Mutations in a nanobody modelled against a Bacteroidota rod shape-determining protein

Target sequence: MIRLFKKVQIHVKFYRNEIEVTRVDTNRCIKRSTNHLFSTDRLVIADFHNAEYHLTSLIKELMEGKSMVINKLIMIMQQMIEYPDGLSETEKRALRDLAEHAGAVEVYVLDHSKEINNQNLQDLINKN

Starting nanobody sequence: QVQLVETGGGLVQAGGSLRLSCAASGSTSRIAISGWFRQAPGKEREFVATIRRFTGDTYYADSVKGRFTISRDNGKNMVYLQMHSLKPEDTAIYYCAAILVVYGGRDEPYFYWGQGTQVTVSS

Computed backbone of the complex, before any changes:
Amino acid sequence: MIRLFKKVQIHVKFYRNEIEVTRVDTNRCIKRSTNHLFSTDRLVIADFHNAEYHLTSLIKELMEGKSMVINKLIMIMQQMIEYPDGLSETEKRALRDLAEHAGAVEVYVLDHSKEINNQNLQDLINKN
Amino acid sequence: QVQLVETGGGLVQAGGSLRLSCAASGSTSRIAISGWFRQAPGKEREFVATIRRFTGDTYYADSVKGRFTISRDNGKNMVYLQMHSLKPEDTAIYYCAAILVVYGGRDEPYFYWGQGTQVTVSS
């Protein structure tokens, strides 16, 4: 009954005014900065509208307009800039909200300290 | 955690129109996808239409494309199915559905159904 949903996993890395999106099943990757700045010296996600616009456009390009079935979009949102105290709850919420606005139905939030490869990414997602 | 209530079903002649409504309550801020499914007597429940809450992207079963339109009103937590050019084959119980966002791989319910509303299309 729920087999209409195709699982699509996207790893999203946030740098200052730059986003990298990787479709995990194909390894297709787009890394792009933007002149519509979303970062400041203090916050990687400071302008939510600009970050949302940039992310959403990258997700559309990464998916190439594929709409064969309803996609179960799983997004791993990772903030790559090193901060001594890690991510605040406000920063984590911003990343969750960005994923939801980009169409995610399952969201993971990581800071810079987690090294991700294909194997441990699957371990993260498949953990019960 | 989410309750869905359908309204607007009824009896209509072939070629007619009907508008179904779905009111959502509870943890509605977590709804990522809303949709409509239908079940004819003796058949499996089948997909009709979905809408993604934030992007507004819509998706339709081939059997209803061009005849049915899904829409939403986020301010009222309402989802609608506008049906035109109805056929006897559209006769079914129509169910509203909601898919909630899941955080961090948590094992929690994420798919919710309404009670259904009957649509009957006569020749």

The site on the target comprised a helical stretch including Arg96, Glu100 and His101, the following loop and strand from Gly103 to Val109, and residues around Phe5 and Ile70. Both chains were numbered sequentially, without an antibody numbering scheme. All structures and outcomes were computational predictions, and none was measured at the bench. Each design was built on and compared with the baseline, the best design up to that point. Mutations always refer to the nanobody.

Design 1 combined Arg52Lys in CDR2 with Val102Leu and Tyr103Asn in CDR3. Arg52 had hydrogen-bonded to the backbone of target Asn71 and Gly103, Val102 had paired backbones with target Val105 and Val107, and Tyr103 had contacted target Arg96 and Glu100. The design was predicted to bind far worse, and no reliable complex emerged. Losing the aromatic ring may have contributed, although the mutations could not be separated.

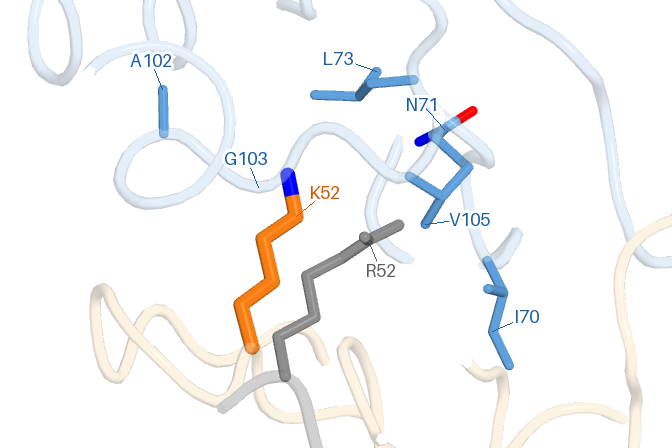
Arg52Lys near target Asn71 and Gly103, with the old side chain gray, the new one orange and target residues blue. The close-ups each come from a single predicted structure, whose polar contacts are dashed; the text follows the consensus of the predictions, so the two can differ.

Design 2 carried Tyr103Phe, Gly104Ala and Phe111Val, all in CDR3. Tyr103 had hydrogen-bonded to target Glu100, Gly104 to the backbone of target Val107, and Phe111 had rested on target Ile2. It underperformed badly in silico. With no dependable placement of the nanobody, the responsible change remained unknown.

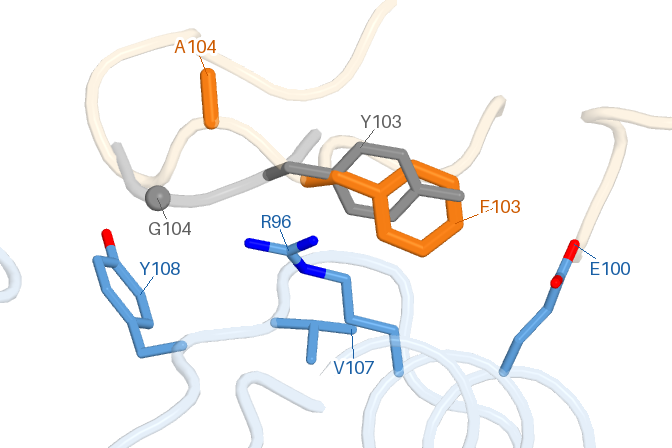
Tyr103Phe and Gly104Ala with target Arg96, Glu100, Val107 and Tyr108.

Design 3 paired Thr50Asn, at a CDR2 position without steady target contact, with Gly104Thr, at the backbone link to target Val107. By the model, binding became much less likely. The complex was again uncertain; threonine, which branches close to the backbone, may have fitted poorly there.

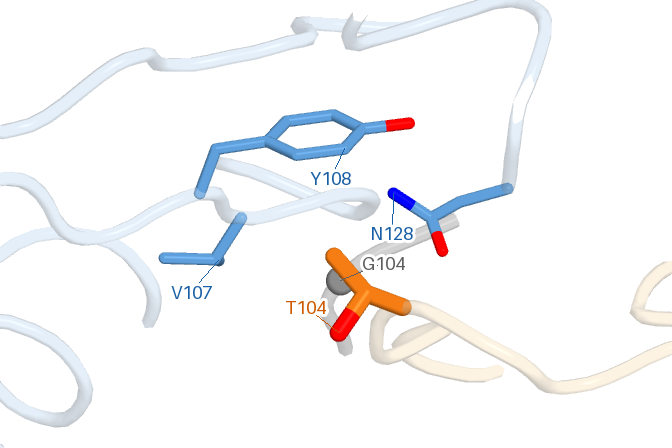
Gly104Thr beside target Val107 and Tyr108.

Design 4 introduced Tyr59Thr, Leu100Lys and Gly104Pro. Tyr59 in CDR2 had lain against target Val69 and Ile70, Leu100 had grazed target Val105, and Gly104 had bonded to target Val107. This was expected to be a far weaker binder and gave no trustworthy structure. Proline lacks an amide hydrogen and restricts the backbone, so it plausibly disturbed the strand pairing.

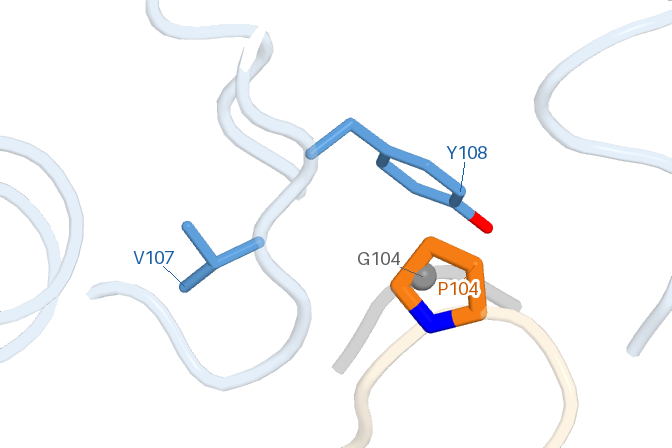
Gly104Pro next to target Val107 and Tyr108.

Design 5 made Val101Ile and Gly104Phe, where the valine had touched target Glu100 and Val105 and the glycine had paired with target Val107. The result was far inferior by the score. No binding mode was settled, leaving crowding by the larger side chains as only a possible explanation.

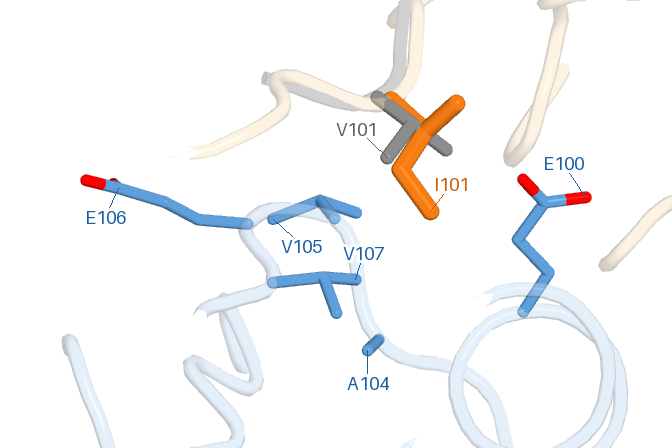
Val101Ile among target Glu100, Val105 and Val107.

Design 6 contained Phe54Asn, Ile99Leu and Phe111Tyr. Phe54 in CDR2 had covered target Glu100 and His101, while Ile99 and Phe111 had met target Phe5 and Ile2, respectively. Predicted binding fell sharply, with no credible arrangement of the chains. Removing the Phe54 ring was the least conservative change and a possible cause.

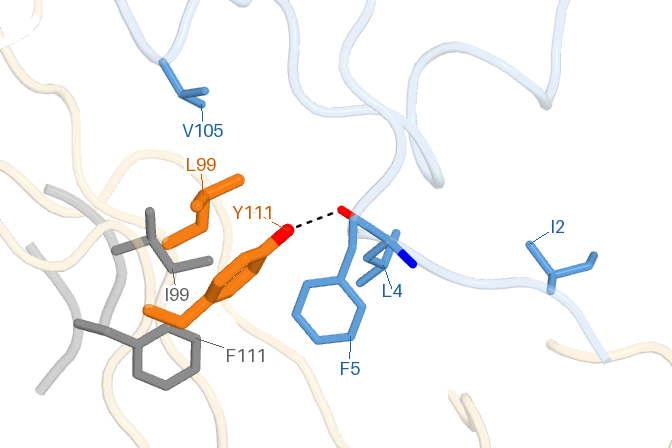
Phe111Tyr and Ile99Leu with target Ile2, Phe5 and Val105.

Design 7 joined Thr50Val to Gly104Gln. Thr50 had made no lasting contact, and Gly104 had offered only its backbone to target Val107. The pair outperformed the starting nanobody in silico and became the baseline. Gln104 kept the backbone bond, lay against target Tyr108 and added a hydrogen bond to the backbone of target Val109, while Val50 brushed target Val69. Glutamine, unbranched near the backbone and polar at its tip, probably extended the grip along the strand, though Val50 may also have helped.

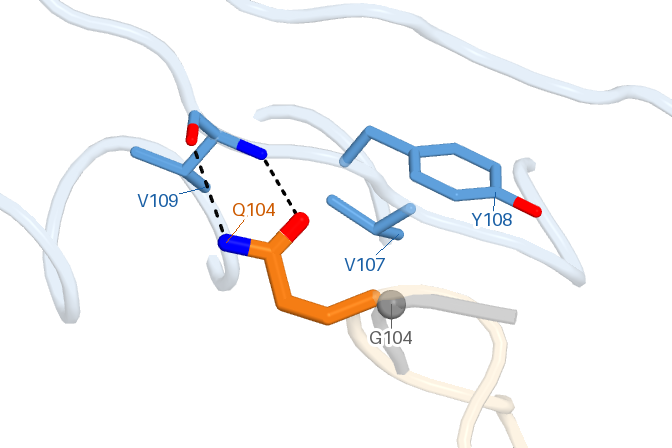
Gly104Gln alongside target Val107, Tyr108 and Val109.

Design 8 added Arg52Lys, Val101Ser and Val102Arg. In this baseline, Arg52 had bonded to the backbone of target Met68, Val69, Asn71 and Gly103, Val101 had touched target Glu100, and Val102 had paired with target Val105 and Val107. A stronger binder was predicted, and all three mutations were carried forward. Lys52 bonded only to target Asn71, and Arg102 preserved the backbone pairing. Ser101 hydrogen-bonded to target Glu100, while nanobody Tyr103 lost its bond to that residue and Arg30 in CDR1 gained a salt bridge to it. These new polar partners for the carboxylate may explain the gain. Lys52, also present in design 1, was evidently tolerable in this context.

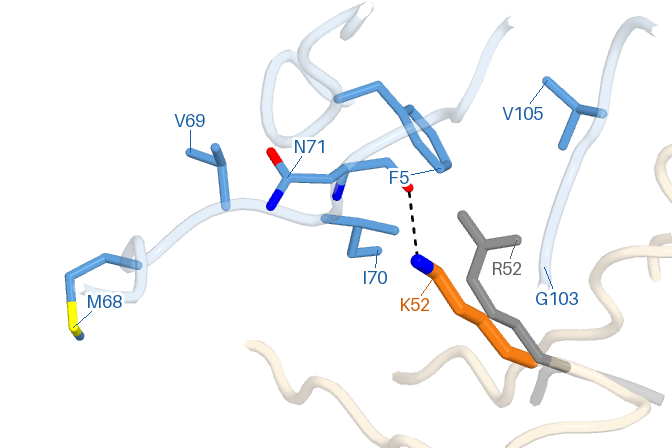
Arg52Lys near target Met68, Val69, Asn71 and Gly103.

Design 9 comprised Ile33Met in CDR1, Val50Ile and Asp107Gly in CDR3. Ile33 had contacted target Val105, Val50 had contacted target Ile70, and Asp107 had had no regular partner. Predicted binding was essentially unchanged, so the baseline stood. Met33 moved to target Ile70, Ile50 touched both target Phe5 and Ile70, and Gly107 made no steady contact. The hydrophobic packing seemed rearranged without net benefit.

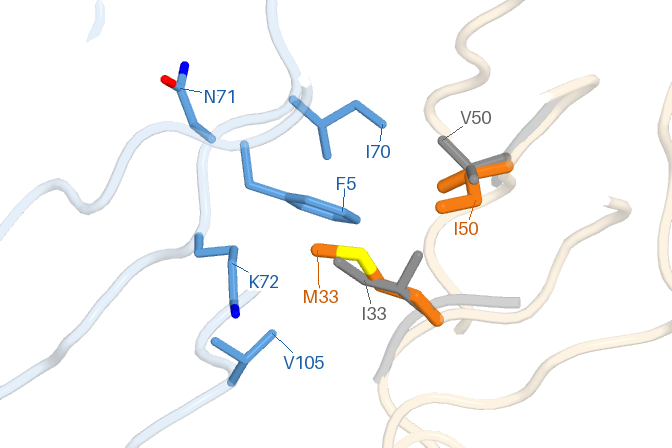
Ile33Met and Val50Ile with target Phe5, Ile70 and Val105.

Design 10 brought together Arg30Tyr, Leu100His and Ser101Arg. Arg30 and Ser101 had both made polar bonds to target Glu100, and Leu100 had skimmed target Val105. The model judged it much less likely to bind and found no convincing complex. Replacing both partners of the glutamate at once may have been costly.

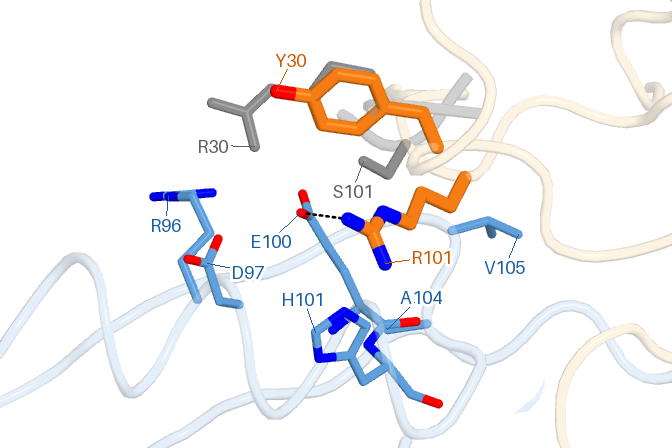
Ser101Arg and Arg30Tyr near target Arg96, Asp97 and Glu100.

Design 11 used only Ile33Met and Val50Ile, whose original residues had touched target Val105 and Ile70, respectively. It performed on a par with the baseline in silico and was not retained. Both new side chains packed as in design 9, and the matching outcomes suggested that Asp107Gly had mattered little there.

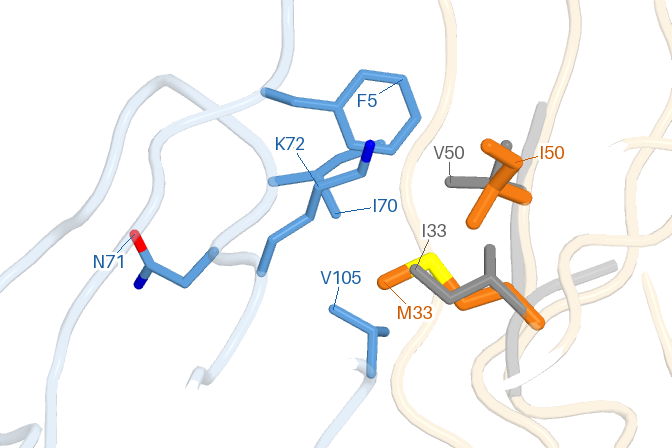
Ile33Met and Val50Ile beside target Phe5, Ile70 and Val105.

Design 12 carried Lys52Val, Leu100Phe and Tyr103Ile. Lys52 had bonded to the backbone of target Asn71, Leu100 had lightly touched target Val105, and Tyr103 had spanned target Arg96, Val107 and Val109. It was markedly inferior by the score, with no reliable structure. Valine cannot make the lysine's side-chain hydrogen bond and isoleucine lacks the tyrosine's broad face; either loss could have mattered.

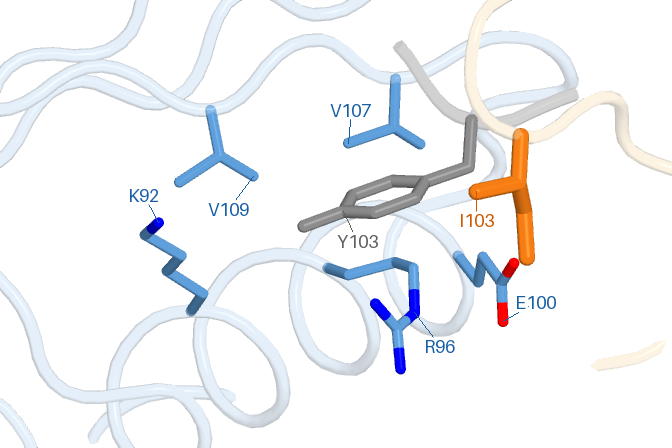
Tyr103Ile among target Arg96, Val107 and Val109.

Design 13 made Ser29Thr, Arg30Thr and Gly105Ala. Ser29 had had no steady contact, Arg30 had lain against target Arg96 and formed a salt bridge with target Glu100, and Gly105 had grazed target Glu106, Tyr108 and Asn128. A much weaker binder was expected. None of the new residues engaged the target consistently. The lost salt bridge offered the simplest explanation, and apparently outweighed any relief of repulsion from target Arg96.

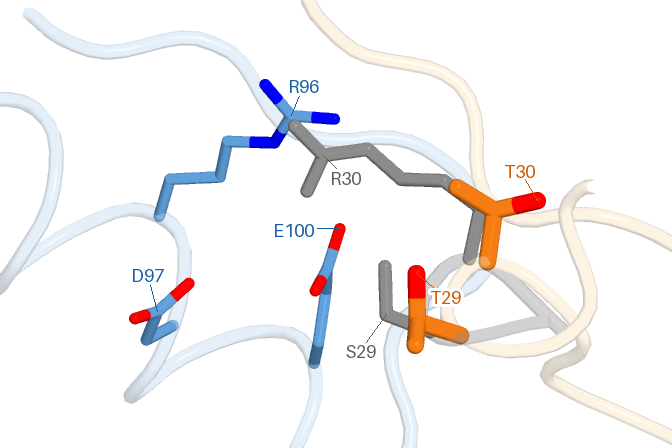
Arg30Thr and Ser29Thr with target Arg96, Asp97 and Glu100.

Design 14 combined Ser29Asn, Tyr59Ala and Tyr103His. Ser29 had lacked a partner, Tyr59 had covered target Val69 and Ile70, and Tyr103 had touched target Arg96, Val107 and Val109. The combination was predicted to bind far worse. Asn29 stayed unengaged, Ala59 retained only target Val69, and His103 kept target Arg96 and bonded to target Glu100 but left both valines. Nanobody Arg30 also lost its salt bridge. The new hydrogen bond presumably could not offset these losses.

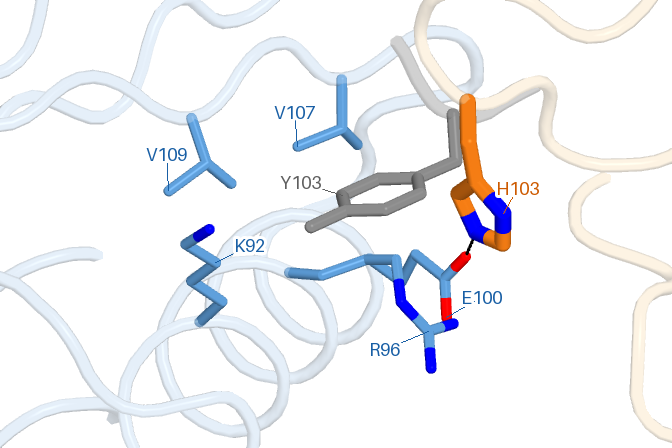
Tyr103His with target Arg96, Glu100, Val107 and Val109.

Design 15 introduced Ile33Met, Ile99Leu and Asp107Gly. Ile33 had rested on target Val105 and Ile99 on target Phe5, while Asp107 had made no stable contact. By the model it was more likely to bind, and it became the baseline. The hydrophobic residues traded partners, with Met33 on target Phe5 and Leu99 on target Val105; Gly107 remained free. Nanobody Phe111 also reached target Phe5, and Gln104 packed against target Val109. Comparison with design 9 suggested that Leu99, keeping Val50, or both allowed a better fit around Met33.

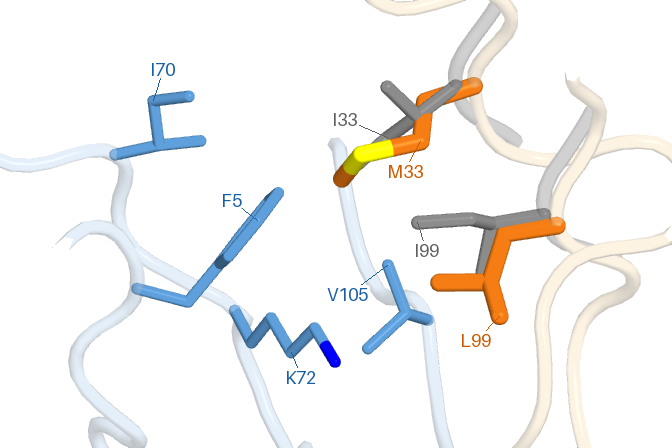
Ile33Met and Ile99Leu near target Phe5 and Val105.

Design 16 paired Ser101Arg with Tyr103Ser. Ser101 had hydrogen-bonded to target Glu100 and touched target Val105, and Tyr103 had bridged target Arg96, Val107 and Val109. It underperformed the baseline by a wide margin in silico. Arg101 formed a salt bridge with target Glu100, but Ser103 had no steady contact, the nanobody shifted, and its Arg30 left target Arg96. The new ion pair apparently did not compensate for the missing ring, and the long arginine may itself have contributed to the shift.

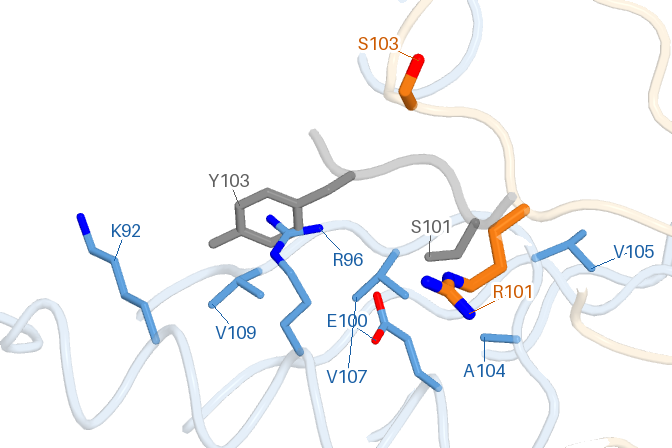
Ser101Arg and Tyr103Ser with target Arg96, Glu100, Val105 and Val107.

Design 15 was the best overall, with a confidently modelled interface and far better predicted binding than the start. It carried Ile33Met, Thr50Val, Arg52Lys, Ile99Leu, Val101Ser, Val102Arg, Gly104Gln and Asp107Gly.

Final nanobody sequence: QVQLVETGGGLVQAGGSLRLSCAASGSTSRIAMSGWFRQAPGKEREFVAVIKRFTGDTYYADSVKGRFTISRDNGKNMVYLQMHSLKPEDTAIYYCAALLSRYQGRGEPYFYWGQGTQVTVSS

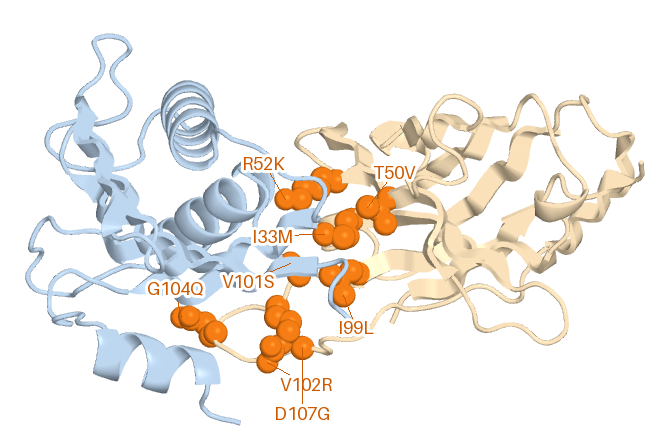
The final complex, with the target pale blue, the nanobody pale orange and side chains differing from the start as orange spheres.

The predictions favored a CDR3 that paired with the target strand through the backbones of nanobody positions 102 and 104. Glutamine at 104 added contacts with target Tyr108 and Val109, and arginine at 102 formed a salt bridge with target Glu106 in the final model. Against the target helix, they favored Arg30 for salt bridges to target Asp97 and Glu100, a small hydrogen-bonding Ser101, and aromatic Phe54 and Tyr103. The patch of target Leu4, Phe5, Ile70 and Val105 suited hydrophobic side chains at nanobody positions 33, 47, 50, 59, 99 and 111, where fit seemed to matter more than size. Lysine or arginine at 52 supplied a hydrogen bond to the backbone of target Asn71.

The predictions disfavored every design that replaced Arg30, Phe54, Tyr59, Leu100 or Tyr103, enlarged position 101, or put alanine, threonine, proline or phenylalanine at 104. Because these mutations always came with others, their individual effects remained inferences.